Side-chain changes in a minibinder against a fascin domain-containing protein

The target is a fascin domain-containing protein from Photorhabdus.

Target sequence: MMALSEHTIALMADNGLYLSRVARPGGNYIEAATLDVDTSSTFTVEDVDDNVIALKADNGKYLTRLSIKGINYIKPDKTNMDGFCHFRLITLLE

Starting binder sequence: SFERRVREELSDFSPEEVERVLRRLRRLREEARRRGVPPFFAARRRARGGKRRTVYFVGPAPYD

Structure prediction before any mutation:
């Protein structure tokens, strides 16, 4: 596996803001919170498979999907990658 | 708006390239909304070497 620690990405959500790690009582969250990219909105990309990646937040933890009462959340909580940490990447322009 | 932000982020691409990206994003975002998953947009920054930034759509996997 090629190392991708030098590659970073920012993720813009529907509201036009970048996804960021936010520390709150009860832990870390991923929220679409910043207009500009900073260290909290910069994620390290790791290749997992063709068009499948994992993303690490600035706390060194993987972004993981979870569902609570039918609502999908993304949290920067996983030390060890699993299938809930996988994101699909679709190339729109090279 | 989301599309205005995308145009700002892709200001170094040609108008034709940007419109192609926006058409693809509209379809992908419609599909994501229908499935109840958040759509994301991303641009990966590249080191020197003359390559333009690769533009991606990113969603949770499995996407379907």

Every structure here is modelled, and every verdict on binding is a prediction drawn from those models, not a measurement.

What happens when the binder takes p.Arg5Phe in its first helix and p.Val37Leu in a loop? Predicted affinity decreases, so the starting design remains the parent sequence. Phe5 still lies against target Met12 but gives up arginine's hydrogen bonds to the target backbone at Gly16 and Leu35, and binder Glu9 loses its bond to target Tyr18. Position 37 only grazes the target either way.

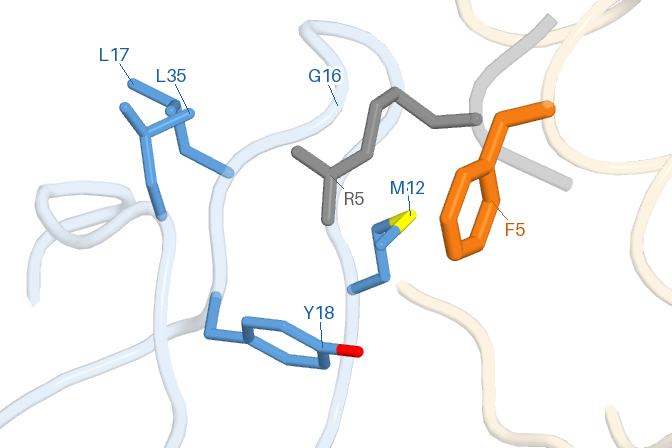
The p.Arg5Phe site, with the old side chain gray, the new one orange, and target residues, including Met12, Gly16 and Leu35, blue. Each close-up shows one of several predicted models, with close polar atoms joined by dashes; a bond that most other predictions lack is treated as absent in the text.

How does p.Arg5Val fare alongside p.Val55Thr in the second strand? This variant underperforms in silico. Val5 retains only target Met12. The more polar Thr55 stops packing against target Leu92 and Leu93 and loses the backbone bond to Leu93, suggesting that this patch prefers a hydrophobic partner.

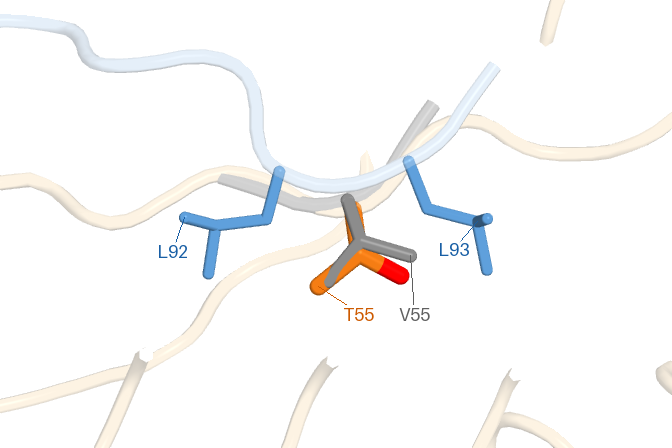
The p.Val55Thr site beside target Leu92 and Leu93.

What about p.Glu17Tyr in the second helix with p.Phe57Leu in the second strand? The pair is computed to be unfavorable. In the parent sequence, Glu17 rests on target Leu93 and Phe57 covers target Ile90 and Leu92. The variant cannot be placed reliably, so its contacts are unknown.

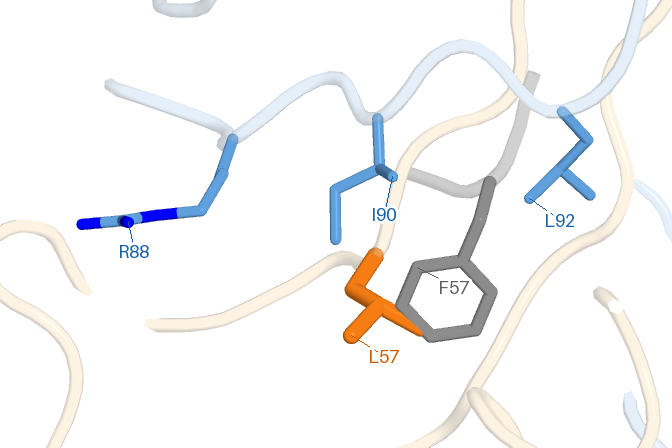
The p.Phe57Leu mutation laid onto the parent's pose, near target Arg88, Ile90 and Leu92.

Does anything change with p.Phe41Met in the first strand and p.Arg53Val in a loop? The modelled interface deteriorates. Met41 keeps the backbone bond and packing with target Met12, and position 53 still only brushes target Leu93, so the contacts offer no clear explanation.

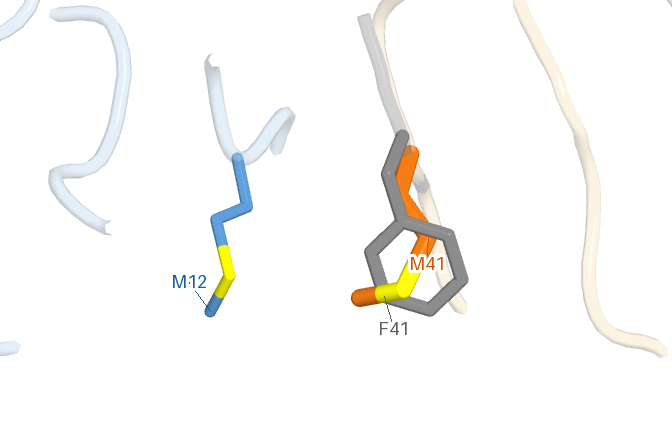
The p.Phe41Met site against target Met12.

What does removing a hydroxyl from a binder loop do, as in p.Tyr63Phe? The variant is predicted to bind better and becomes the parent sequence. Either ring scarcely reaches target Arg88, but binder Val58 gains packing with target Leu89, and binder Pro60 with target Phe87. The benefit may come indirectly, from a better seated second strand.

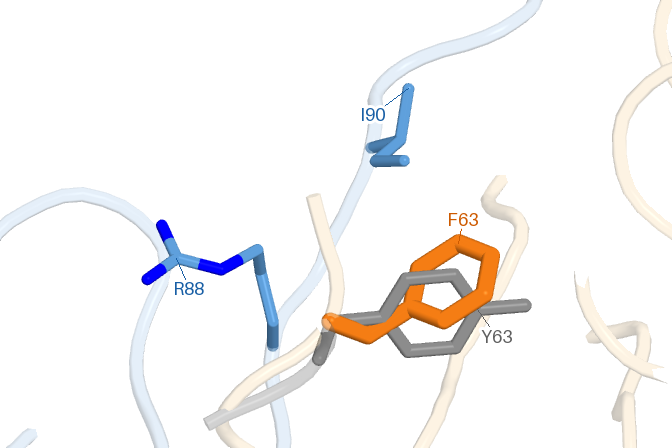
The p.Tyr63Phe site near target Arg88 and Ile90.

How do the helices respond to p.Phe2Gln and p.Val21Ile? Predicted affinity falls. Ile21 meets target Leu92 and Leu93 just as valine does, whereas Gln2 trades the ring's contacts with target Met12, Ala13 and Asp14 for Asn15. Binder Phe40 also leaves target Leu11 and Ala13. Lost aromatic packing is a plausible cause, though neither mutation is tested alone.

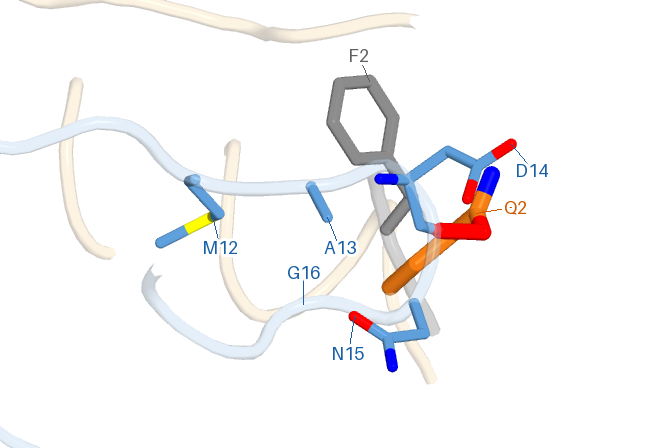
The p.Phe2Gln site along target residues Met12 through Gly16.

What follows from p.Arg27Glu in the second helix and p.Gly59Ile in the second strand? The modelled interface improves, and both mutations are carried forward. Position 27 has no lasting target contact before or after, and position 59 keeps its backbone bond to target Arg88. Binder Arg5 gains packing with target Leu35, but the mutated sites themselves reveal no cause.

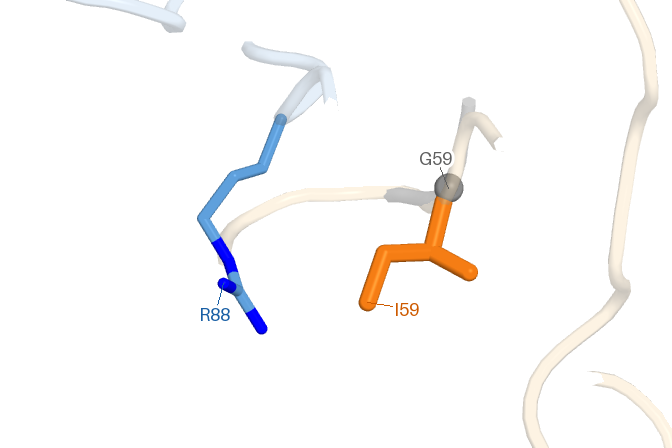
The p.Gly59Ile site beside target Arg88.

What if p.Glu9Asp shortens an acid in the first helix while p.Arg52Trp alters a loop? The variant is predicted to bind worse. Asp9 holds the hydrogen bond to target Tyr18 but no longer packs against Met12, perhaps for lack of reach. Trp52 loses arginine's faint contact with target Glu94.

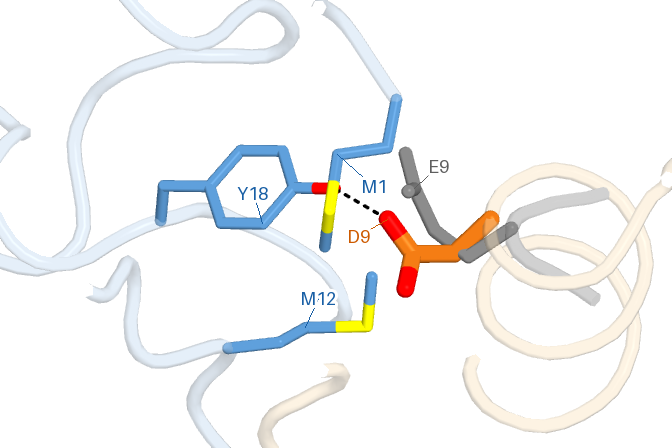
The p.Glu9Asp site with target Met1, Met12 and Tyr18.

Where do the helix mutations p.Arg5Ile and p.Leu25His lead? This variant outperforms the parent sequence in silico and replaces it. Ile5 packs against target Met12 and Gly16 without arginine's hydrogen bonds, so those bonds appear dispensable. Neither phenylalanine nor valine keeps that Gly16 contact. His25 largely withdraws from target Leu92, while binder Glu9 switches from target Tyr18 to Met2, packing there and bonding to its backbone. The credit cannot be assigned to either mutation alone.

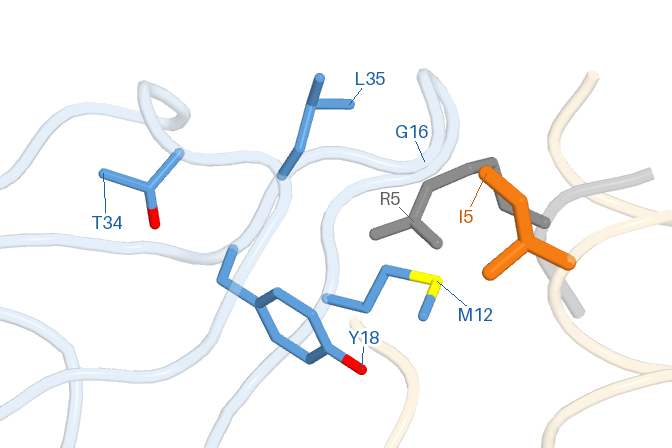
The p.Arg5Ile site near target Met12, Gly16, Tyr18 and Leu35.

Can a ring replace a loop arginine, as in p.Arg45Tyr? Predicted affinity decreases sharply. Arg45 bonds to the backbone of target Ala3 and lies against Ser5, whereas Tyr45 only packs against target Leu4. Binder Glu9 also releases target Met2, suggesting a looser hold on this whole segment.

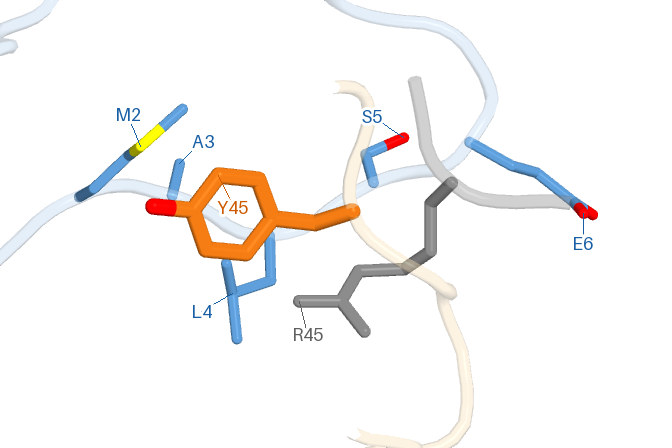
The p.Arg45Tyr site along target residues Met2 through Glu6.

What comes of p.Leu28His in the second helix with p.Arg46Glu in a loop? The pair is computed to be strongly unfavorable. His28 still meets target Ile90, though with a more polar surface. Glu46 loses arginine's light contacts with target Glu6 and Glu94, which may repel it. New salt bridges elsewhere do not make up the difference.

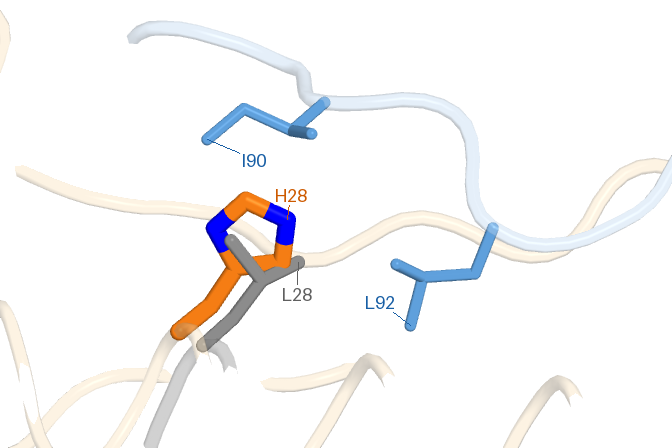
The p.Leu28His site beside target Ile90 and Leu92.

And if two loop arginines turn hydrophobic, through p.Arg46Leu and p.Arg52Leu? The modelled interface deteriorates markedly. Leu52 cannot make arginine's hydrogen bond to the backbone of target Glu94, and Leu46 merely skims target Glu6. These acidic surroundings may favor positive side chains.

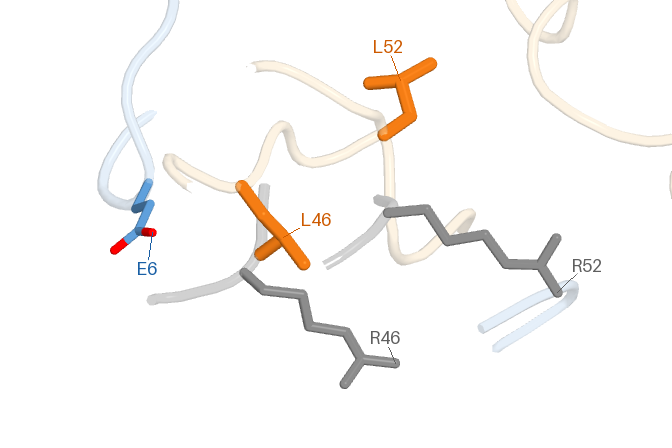
The p.Arg46Leu and p.Arg52Leu sites with target Glu6, the old binder laid onto the new pose.

What does extra bulk on the strands bring, with p.Ala43Trp and p.Ile59Phe? The variant is predicted to bind far worse. Trp43 exchanges alanine's contact with target Met2 for Met12 and Tyr18, and Phe59 adds packing against target Arg88. Binder Glu9 loses Met2 too, so the tryptophan may be displacing that target residue.

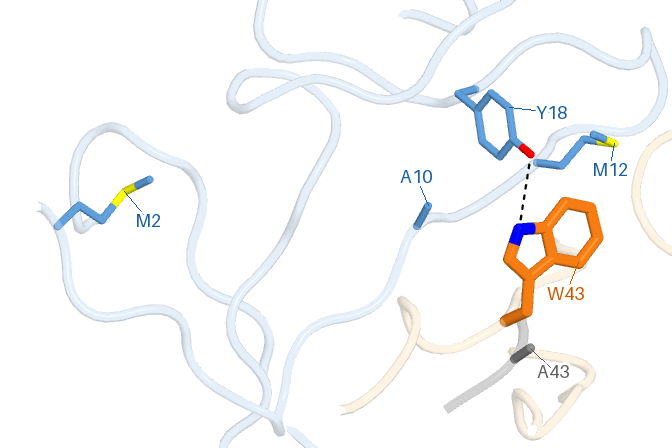
The p.Ala43Trp site among target Met2, Ala10, Met12 and Tyr18.

Does adding a hydroxyl on the second strand matter, as in p.Phe57Tyr? Predicted affinity drops steeply. Tyr57 keeps the backbone bond to target Ile90 and the packing with Ile90 and Leu92, but binder Glu9 loses target Met2 and binder Phe40 loses target Leu11. A polar group may be costly to accommodate on this hydrophobic patch.

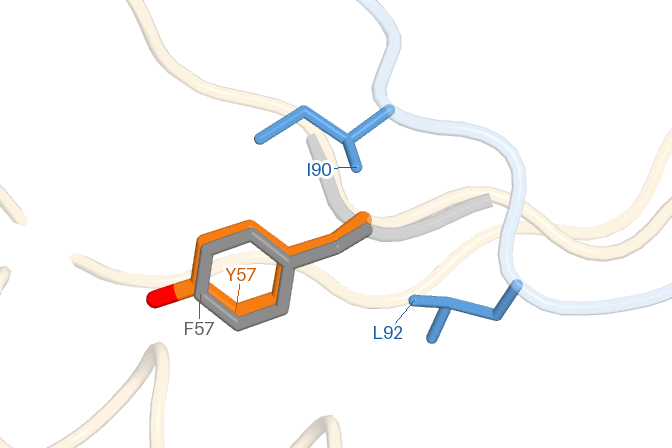
The p.Phe57Tyr site against target Ile90 and Leu92.

How do p.Glu9Met and p.Phe13Met perform in the first helix and the following loop? They underperform by a wide margin in silico. Met9 still touches target Met2 but lacks the carboxylate that bonds to its backbone, a possible reason for the decline. Met13 preserves the contact with target Leu93, while binder Arg52 loses its bond to target Glu94.

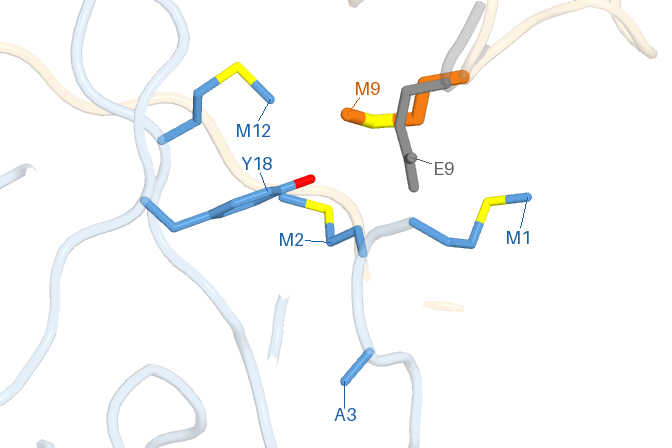
The p.Glu9Met site near target Met2, Met12 and Tyr18.

What does p.Phe41His do on its own in the first strand? It is computed to be highly unfavorable. The backbone bond to target Met12 survives, but His41 packs against Met12 in place of Met2 and Leu92. The smaller, polar ring seems unable to span those hydrophobic target residues.

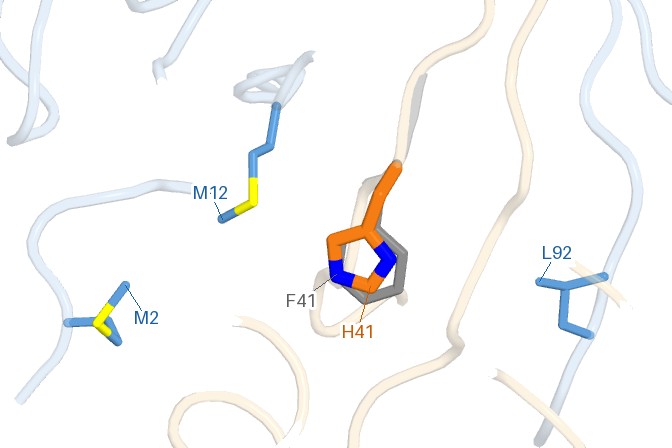
The p.Phe41His site among target Met2, Met12 and Leu92.

What happens when p.Phe41His is paired with p.Pro60Val in the second strand? Predicted binding is again far worse than for the parent sequence, and the binder shifts position. His41 leaves target Met2 and Leu92 for Met12 and Ala13, adding a hydrogen bond to the Met12 backbone. Val60 gains a backbone bond to target Arg88, but proline's packing with target Arg65 and Phe87 is gone. The added bonds apparently cannot compensate.

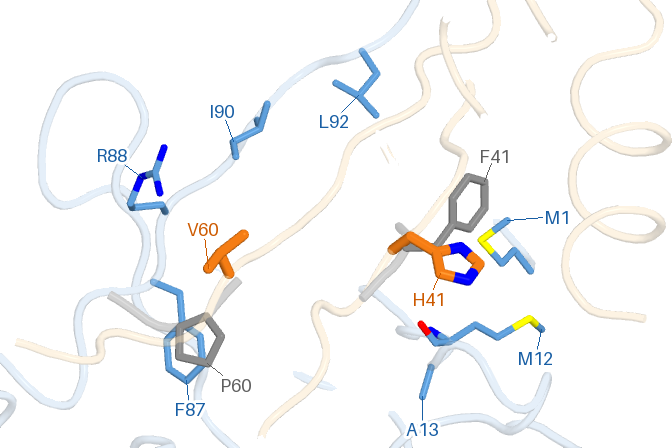
The p.Phe41His and p.Pro60Val sites with target Met12, Ala13, Phe87 and Arg88.

The best design overall carries p.Arg5Ile, p.Leu25His, p.Arg27Glu, p.Gly59Ile and p.Tyr63Phe, and is predicted to bind far better than the starting design.

Final binder sequence: SFERIVREELSDFSPEEVERVLRRHRELREEARRRGVPPFFAARRRARGGKRRTVYFVIPAPFD

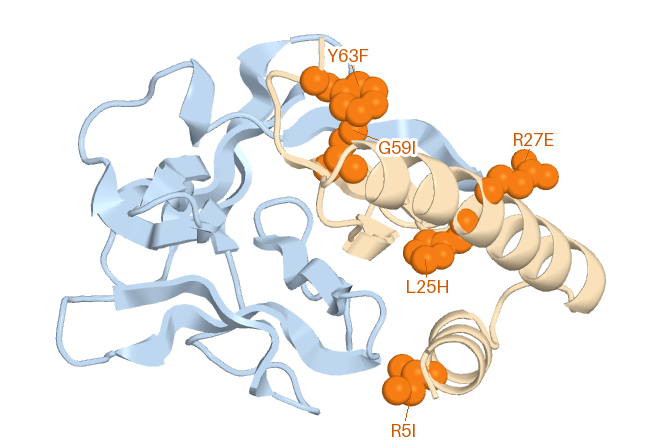
The whole final complex, with the target pale blue, the binder pale orange, and side chains that differ from the start as orange spheres.

What, then, does this target want? The predictions favor a binder strand, from Val55 toward Ala61, that pairs with the target backbone between His86 and Leu93 and covers it with nonpolar side chains, notably Val55, Phe57 and Val58, with Phe63 in the loop beyond. They also favor hydrophobic packing around target Met2 and Met12, supplied by binder Phe2, Ile5, Phe41 and a small Ala43. At the edges, they favor long polar side chains that reach the target backbone: binder Glu9 to Met2, Arg45 to Ala3, and Arg52 to Glu94.

The clearest things to avoid, each tested alone, are histidine at binder position 41 and tyrosine at 45 or 57. Paired mutations argue more tentatively against stripping positive charge from 46 and 52, enlarging 43, or making 2, 28 or 55 polar. Many of the steepest predicted declines share the loss of binder Glu9's bond to target Met2, so that contact is worth checking even after a distant mutation.